# Mutating a minibinder against a Mor transcription activator family protein

The starting design was an 88-residue minibinder that laid two helices against a helical surface of its target, a Mor transcription activator family protein from an unclassified Pseudacidovorax.

Target sequence: MKRLPIPADDPLAIIEDEARSVAVQYGAQWSNEAATTFMRRLAERLGGAQLYVPRLSISARRTRDEQIRAQFDGRNARQLAREFHTSERTVRRVLARGHLEAP

Starting binder sequence: SAQEELERLSRIVASILFEILKEAYEDEGIKATLRMEISGGRLSITEEIDPESLGEDAEEAIAELRSMKRFLEALFRAIYSRLARLIQ

Structure prediction before any mutation:
Amino acid sequence: MKRLPIPADDPLAIIEDEARSVAVQYGAQWSNEAATTFMRRLAERLGGAQLYVPRLSISARRTRDEQIRAQFDGRNARQLAREFHTSERTVRRVLARGHLEAP
Amino acid sequence: SAQEELERLSRIVASILFEILKEAYEDEGIKATLRMEISGGRLSITEEIDPESLGEDAEEAIAELRSMKRFLEALFRAIYSRLARLIQ
């Protein structure tokens, strides 16, 4: 069973994606190891917590909000809050705002 | 500001990449003074190698270390460019 992917607009997820992509493009034995070491040390430097860069997250928030709206089934707001690492209040606000922004 | 947060994160990323290269030199037993500079979304690392630290196969080891340096510099540029697009 595959886990759902981390949202692409999360700054940490973006960094991980770029590190893997560059390592693959380089194709050397050591490039994958160096990228893995880099990602591990980045996580350690940040204390294991998600990277908090709220001002870099504008596009990530938009993508998260779109995914929340796409996955909402009428009654799963609490499950979506857990999946997207946010509050149920935020999920409900995103769902309400989606009606106002539809063309 | 989002630009200030990008630059702060970029310095953290650069510091880690720099440490990785520095440790790679140490693992090969090659003494070198490494310096880094960050300008305009580019990381540049320069090395001054102590010629007295060179042993057998030093030429091959140095070539591999310089290839790793280029990889780490490319990784920084890719990360910075991707993150910079997010704040436009």
């Amino acid at each position: 069973m595959k886990r759902l992917p981390i949202p692409a607009d999360d700054p940490l997820a973006i960094i991980e994606d770029e590190a893997r992509s560059v390592a693959v493009q380089y194709g050397a034995q050591w490039s994958n190891e160096a990228a893995t070491t880099f990602m591990r040390r980045l996580a350690e430097r940040l204390g294991g917590a998600q990277l908090y860069v709220p001002r870099l997250s504008i596009s990530a928030r938009r993508t998260r909000d779109e995914q929340i709206r796409a996955q909402f089934d009428g009654r799963n707001a609490r499950q979506l809050a857990r999946e997207f690492h946010t509050s149920e209040r935020t999920v409900r606000r995103v769902l309400a705002r989606g009606h106002l922004e539809a063309p | 500001s989002a630009q200030e947060e990008l630059e702060r994160l970029s310095r953290i990323v650069a510091s880690i990449l720099f440490e990785i290269l520095k440790e790679a030199y140490e693992d090969e037993g090659i003494k070198a003074t490494l310096r880094m500079e960050i300008s305009g979304g580019r990381l540049s690392i320069t090395e001054e190698i102590d010629p007295e630290s060179l042993g057998e196969d030093a030429e091959e080891a140095i070539a591999e270390l310089r290839s790793m340096k280029r990889f780490l510099e490319a990784l920084f540029r890719a990360i910075y460019s991707r993150l910079a697009r997010l704040i436009q």

On the binder's first helix, Val13, Ile16, Leu17 and Ile20 gathered around target Phe38, while Glu23 formed a salt bridge with target Arg41. The second helix ran from target Trp30 past Val22 to Ile14. All structures and binding outcomes here were computed, not measured. Each mutant was built on the running best and compared with it.

## Serine in place of Leu17, threonine in place of Met68

Binder Leu17 had rested on target Phe38, and binder Met68 on target Trp30. The mutations were predicted to be strongly unfavorable for binding, and no reliable pose emerged. Both put small polar groups against aromatic rings, probably sacrificing hydrophobic contact, though their effects could not be separated.

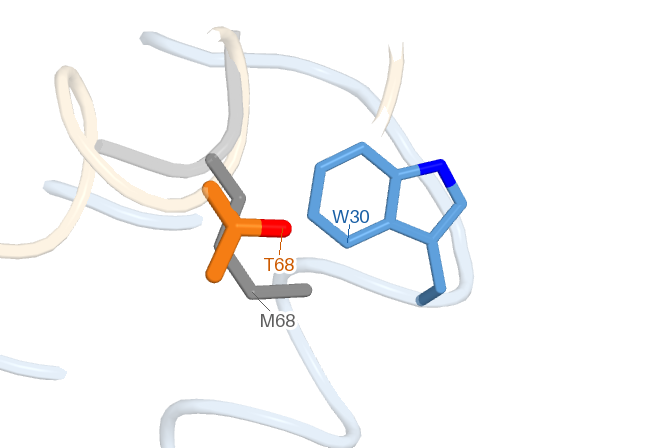
Threonine in place of Met68 near target Trp30, with the old side chain gray, the new one orange and target residues blue. Throughout, dashed lines are the polar contacts of just the one model drawn; the text goes by what most predictions agree on, which may be fewer bonds.

## Methionine in place of Ile79, arginine in place of Leu86

Binder Ile79 had touched target Ile15 and Phe38, while binder Leu86 lay against target Ile14. With both mutations introduced, the modeled complex was much weaker and its arrangement uncertain. Flexible methionine may have fitted less snugly, or charged arginine may have suited a hydrophobic neighbor poorly.

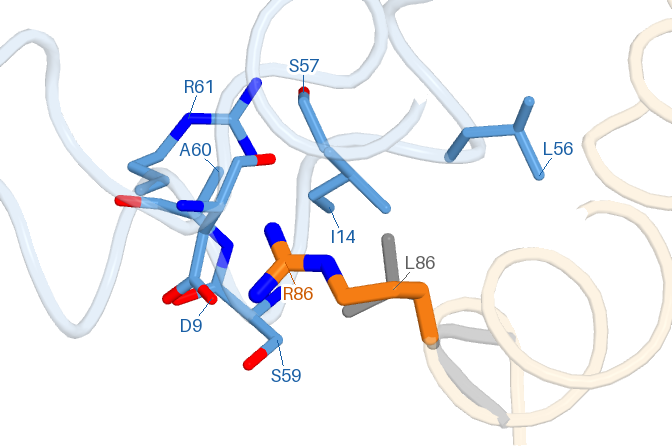
Arginine in place of Leu86, laid onto the earlier pose near target Ile14, Leu56 and Arg61.

## Glycine in place of Arg70

Binder Arg70 had only grazed target Tyr26. Glycine was predicted to destabilize the complex. Its backbone hydrogen-bonded to Tyr26, and binder Ala74 gained contact with that ring, but glycine's tendency to loosen helices may have outweighed these additions.

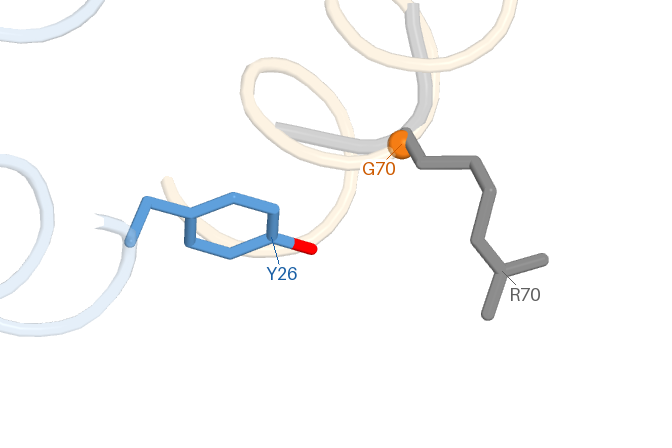
Glycine in place of Arg70 beside target Tyr26.

## Glutamine in place of Ile79

This mutation alone replaced the binder isoleucine lying against target Ile15 and Phe38. Carrying glutamine, the binder formed a far weaker predicted interaction than the running best, with no dependable pose. A polar amide was probably costly to bury among these hydrocarbon side chains.

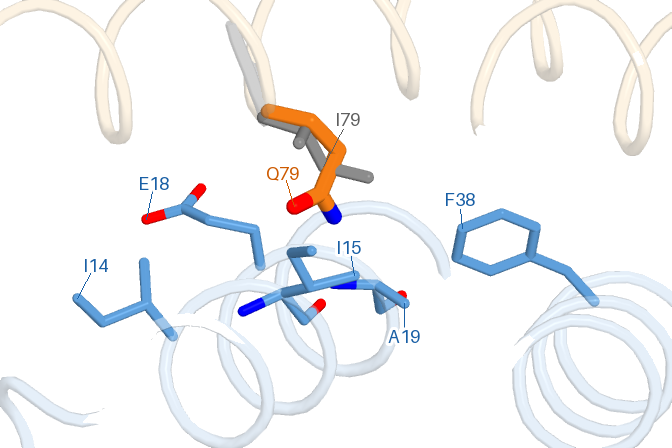
Glutamine in place of Ile79, laid onto the earlier pose near target Ile15 and Phe38.

## Valine in place of Ile16, alanine in place of Leu86

Binder Ile16 had nestled among target Phe38, Arg41, Leu42 and Arg45, and binder Leu86 had covered target Ile14. The pair was computed to be highly unfavorable for binding, leaving the binder's placement unresolved. Both side chains became shorter, so either could have left a gap.

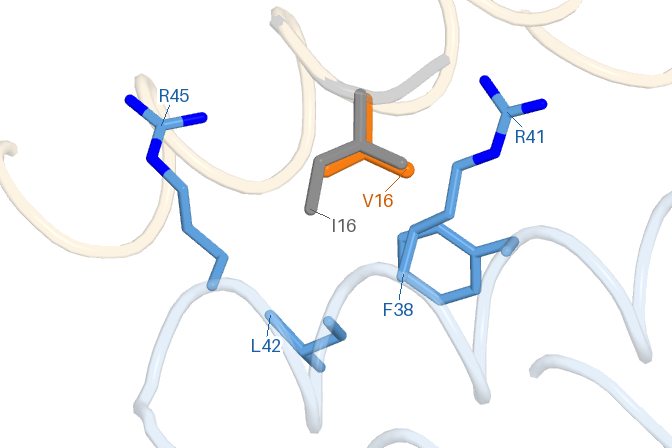
Valine in place of Ile16, laid onto the earlier pose among target Phe38, Arg41, Leu42 and Arg45.

## Valine in place of Ala2, isoleucine in place of Val13

Binder Ala2 had no lasting target contact, whereas binder Val13 touched target Phe38. When these mutations were introduced, the predicted complex was tighter, and the mutant became the running best.

Val2 stayed clear of the target, and Ile13 still met Phe38. Binder Glu64 gained a hydrogen bond to target Trp30, while binder Leu83 lost touch with target Ile14. Isoleucine's extra carbon may have improved the fit, but neither mutation was tested alone.

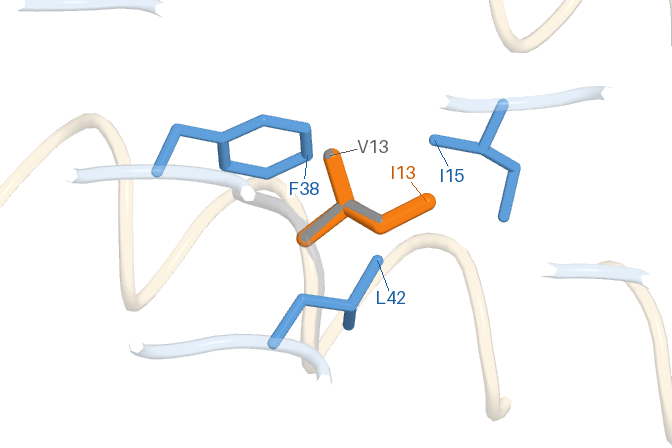
Isoleucine in place of Val13 near target Ile15, Phe38 and Leu42, with the old binder laid onto the new pose.

## Tryptophan in place of Leu75

Binder Leu75 had sat against target Ala19 and Val22. Tryptophan greatly destabilized the modeled complex, and no convincing pose was found. Its rigid double ring was probably too bulky for the space that leucine occupied.

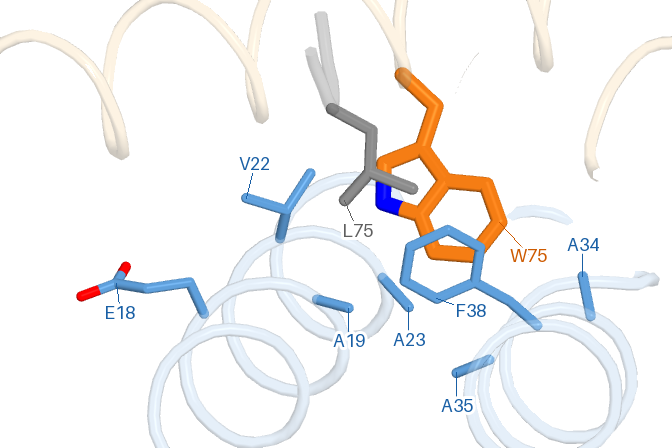
Tryptophan in place of Leu75 near target Ala19, Val22 and Phe38.

## Aspartate in place of Glu5

Binder Glu5 had touched target Val53 at the start but had no persistent contact in the running best. With aspartate, the predicted interaction was weaker. Asp5 also lacked a steady partner, so contacts did not explain the result; aspartate's lower helix propensity was one possibility.

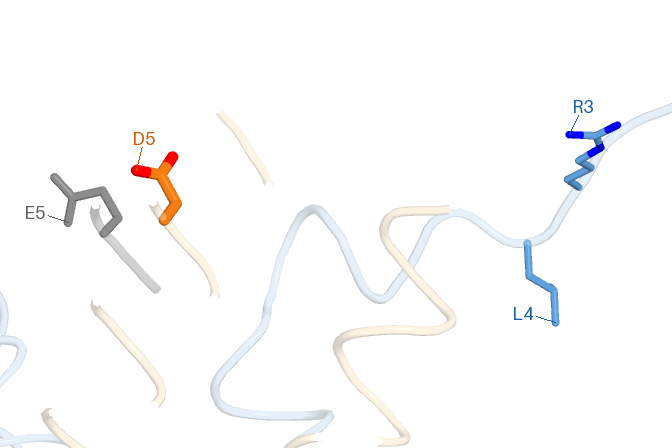
Aspartate in place of Glu5, shown with target Arg3 and Leu4.

## Aspartate in place of Glu23

Binder Glu23 had formed a salt bridge with target Arg41. The shorter acid was predicted to be unfavorable for binding. Asp23 kept the bridge, so the cost may have come from less comfortable geometry or a less stable helix.

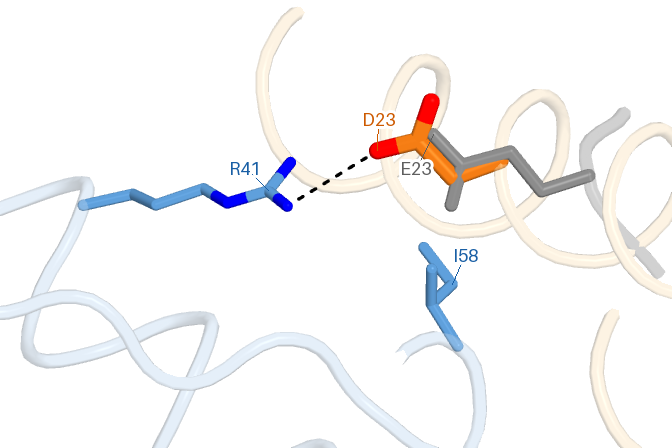
Aspartate in place of Glu23, shown with target Arg41 and Ile58.

## Glutamine in place of Ile16, alanine in place of Ser67

Binder Ile16 had contacted target Phe38, Arg41, Leu42 and Arg45, while binder Ser67 merely brushed target Trp30. Once both were replaced, the computed complex was far weaker, with no trustworthy pose. Burying a polar amide at position 16 seemed the likelier cause, although it was not isolated.

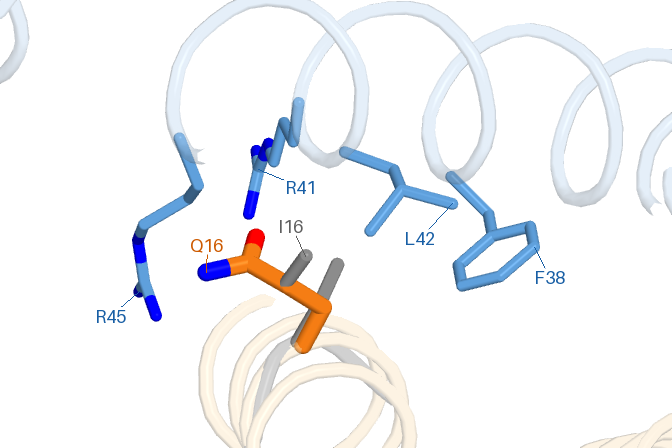
Glutamine in place of Ile16, laid onto the earlier pose among target Phe38, Arg41, Leu42 and Arg45.

## Tyrosine in place of Ile12

Binder Ile12 had leaned on target Arg45. Tyrosine was predicted to destabilize the complex severely, and the binder could not be placed with confidence. Aromatic rings can stack on arginine, but this one may have lacked the room.

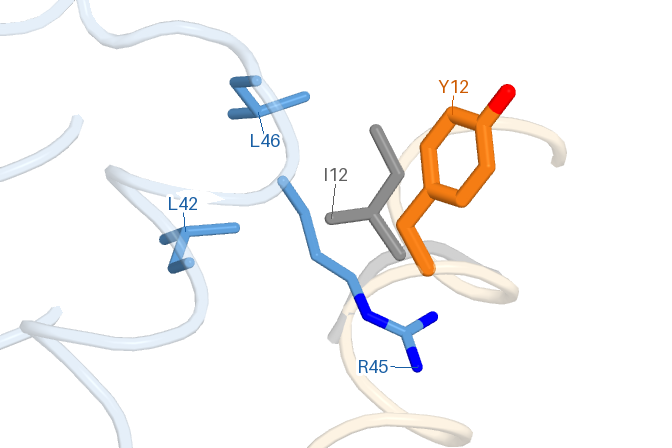
Tyrosine in place of Ile12 near target Leu42, Arg45 and Leu46.

## Methionine in place of Ile13

Binder Ile13 had rested against target Phe38. Carrying methionine, the binder formed a stronger predicted interaction, and this mutant became the running best.

Met13 kept the Phe38 contact and also reached target Leu42, while binder Leu75 gained contact with Phe38. The longer, unbranched side chain probably filled hydrophobic space beyond the reach of valine or isoleucine.

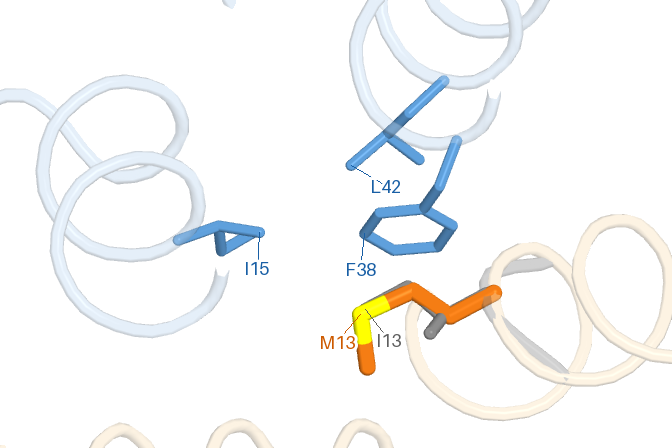
Methionine in place of Ile13 near target Ile15, Phe38 and Leu42, with the old binder laid onto the new pose.

## Alanine in place of Val2, arginine in place of Ala78

Binder Val2 had no regular target partner, and binder Ala78 touched target Glu18. Together the mutations were roughly neutral for predicted binding, and neither was kept.

Ala2 remained uninvolved. Arg78 formed a salt bridge with target Glu18, hydrogen-bonded to Ser21 and Gln25, and lay against Val22. Binder Glu64 and Ser67 settled against target Trp30, while binder Leu86 lost target Ile14. Gains and losses may have balanced.

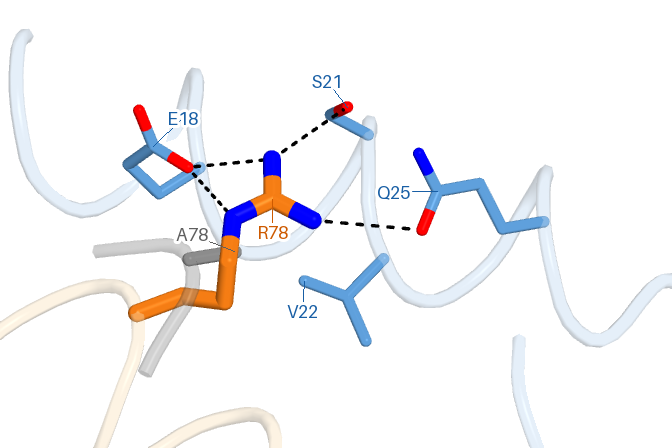
Arginine in place of Ala78 near target Glu18, Ser21, Val22 and Gln25.

## Arginine in place of Ala78

Here only binder Ala78, which touched target Glu18, was replaced. With arginine introduced, the modeled complex was about as tight as before, and the running best stood.

Arg78 made the same contacts as in the previous mutant. The cost of stripping water from a flexible, charged side chain may have canceled their benefit. The similar outcomes also suggested that alanine or valine at binder position 2 mattered little.

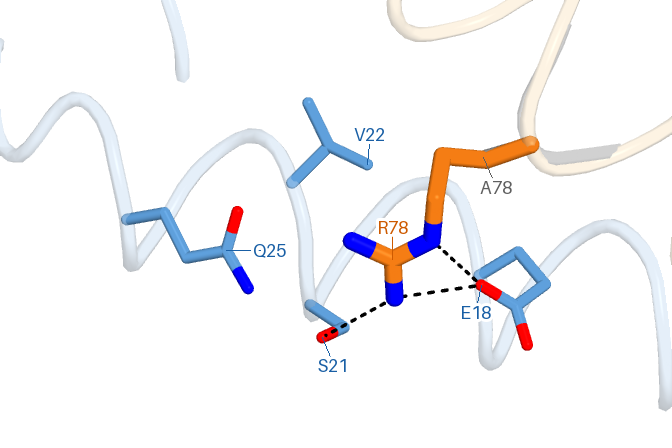
Arginine in place of Ala78 near target Glu18, Ser21, Val22 and Gln25, with the old binder laid onto the new pose.

## Asparagine in place of Ile12, serine in place of Leu86

Binder Ile12 had lain against target Arg45, and binder Leu86 against target Ile14. The mutations sharply destabilized the predicted complex.

The pose shifted, and neither new residue held a target contact. Binder Leu75 left target Phe38, and binder Arg82 lost its salt bridge to target Asp17. Losing hydrophobic support on both helices may have let the binder slip, though neither mutation could be singled out.

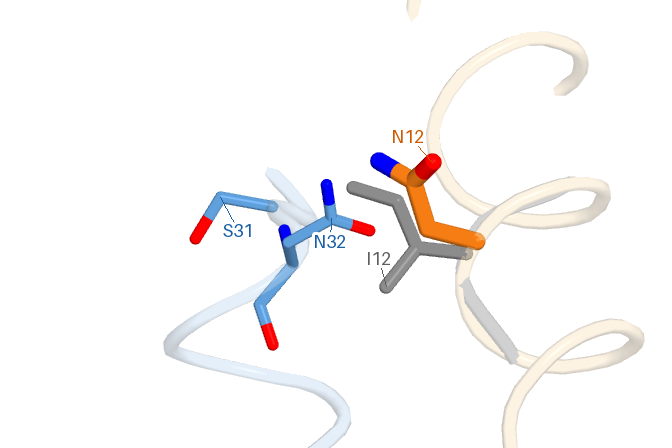
Asparagine in place of Ile12, shown with target Ser31 and Asn32, with the old binder laid onto the new pose.

## Methionine in place of Leu17, lysine in place of Leu75

Both binder leucines had touched target Phe38, with Leu75 also meeting Ala19 and Val22. Carrying these mutations, the binder had a far weaker predicted interaction than the running best and no well-defined pose. Burying lysine's charge was the more plausible cause, but methionine could have contributed.

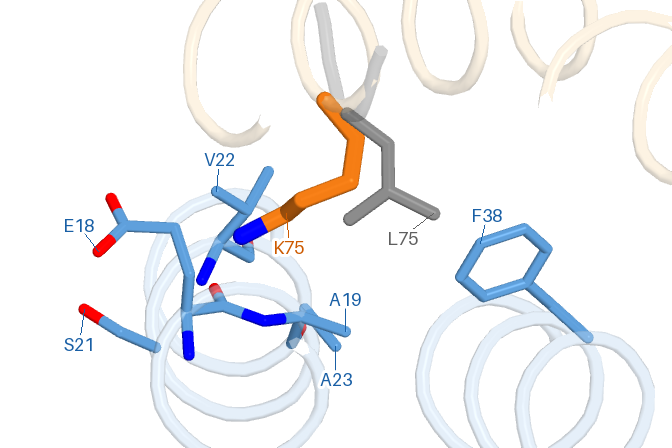
Lysine in place of Leu75, laid onto the earlier pose near target Ala19, Val22 and Phe38.

## The final design and what the target favors

The best design overall carried valine in place of Ala2 and methionine in place of Val13. Its modeled interface was well defined, and it was predicted to bind far better than the starting design.

Final binder sequence: SVQEELERLSRIMASILFEILKEAYEDEGIKATLRMEISGGRLSITEEIDPESLGEDAEEAIAELRSMKRFLEALFRAIYSRLARLIQ

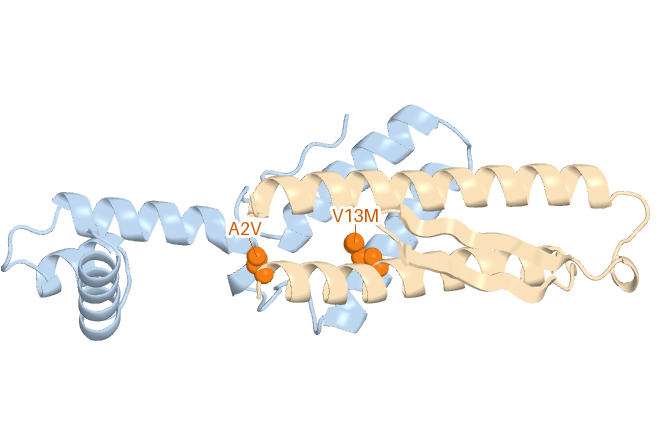
The whole final complex, with the target pale blue, the binder pale orange and side chains differing from the start as orange spheres.

The predictions favored closely fitted hydrophobic side chains around target Phe38, supplied by binder Met13, Ile16, Leu17, Ile20, Leu75 and Ile79. Position 13 did best with a long, flexible residue that also reached target Leu42. Flanking this core, binder Ile12 met target Arg45, Met68 and Phe71 covered target Trp30, and Leu83 and Leu86 met target Ile15 and Ile14, respectively.

Charge complemented the edges, where binder Glu19 paired with target Arg45, Glu23 with target Arg41, and Arg82 with target Asp17 and Glu18. Extra polar contacts from binder position 78 brought no predicted gain.

Single mutations argued against large aromatics at binder positions 12 and 75, a polar amide at 79, glycine at 70, and aspartate at 5 or 23. Paired mutations, less conclusively, argued against shrinking the hydrophobic residues at 12, 16, 17, 68 and 86 or making them polar, and against burying a charge at 75.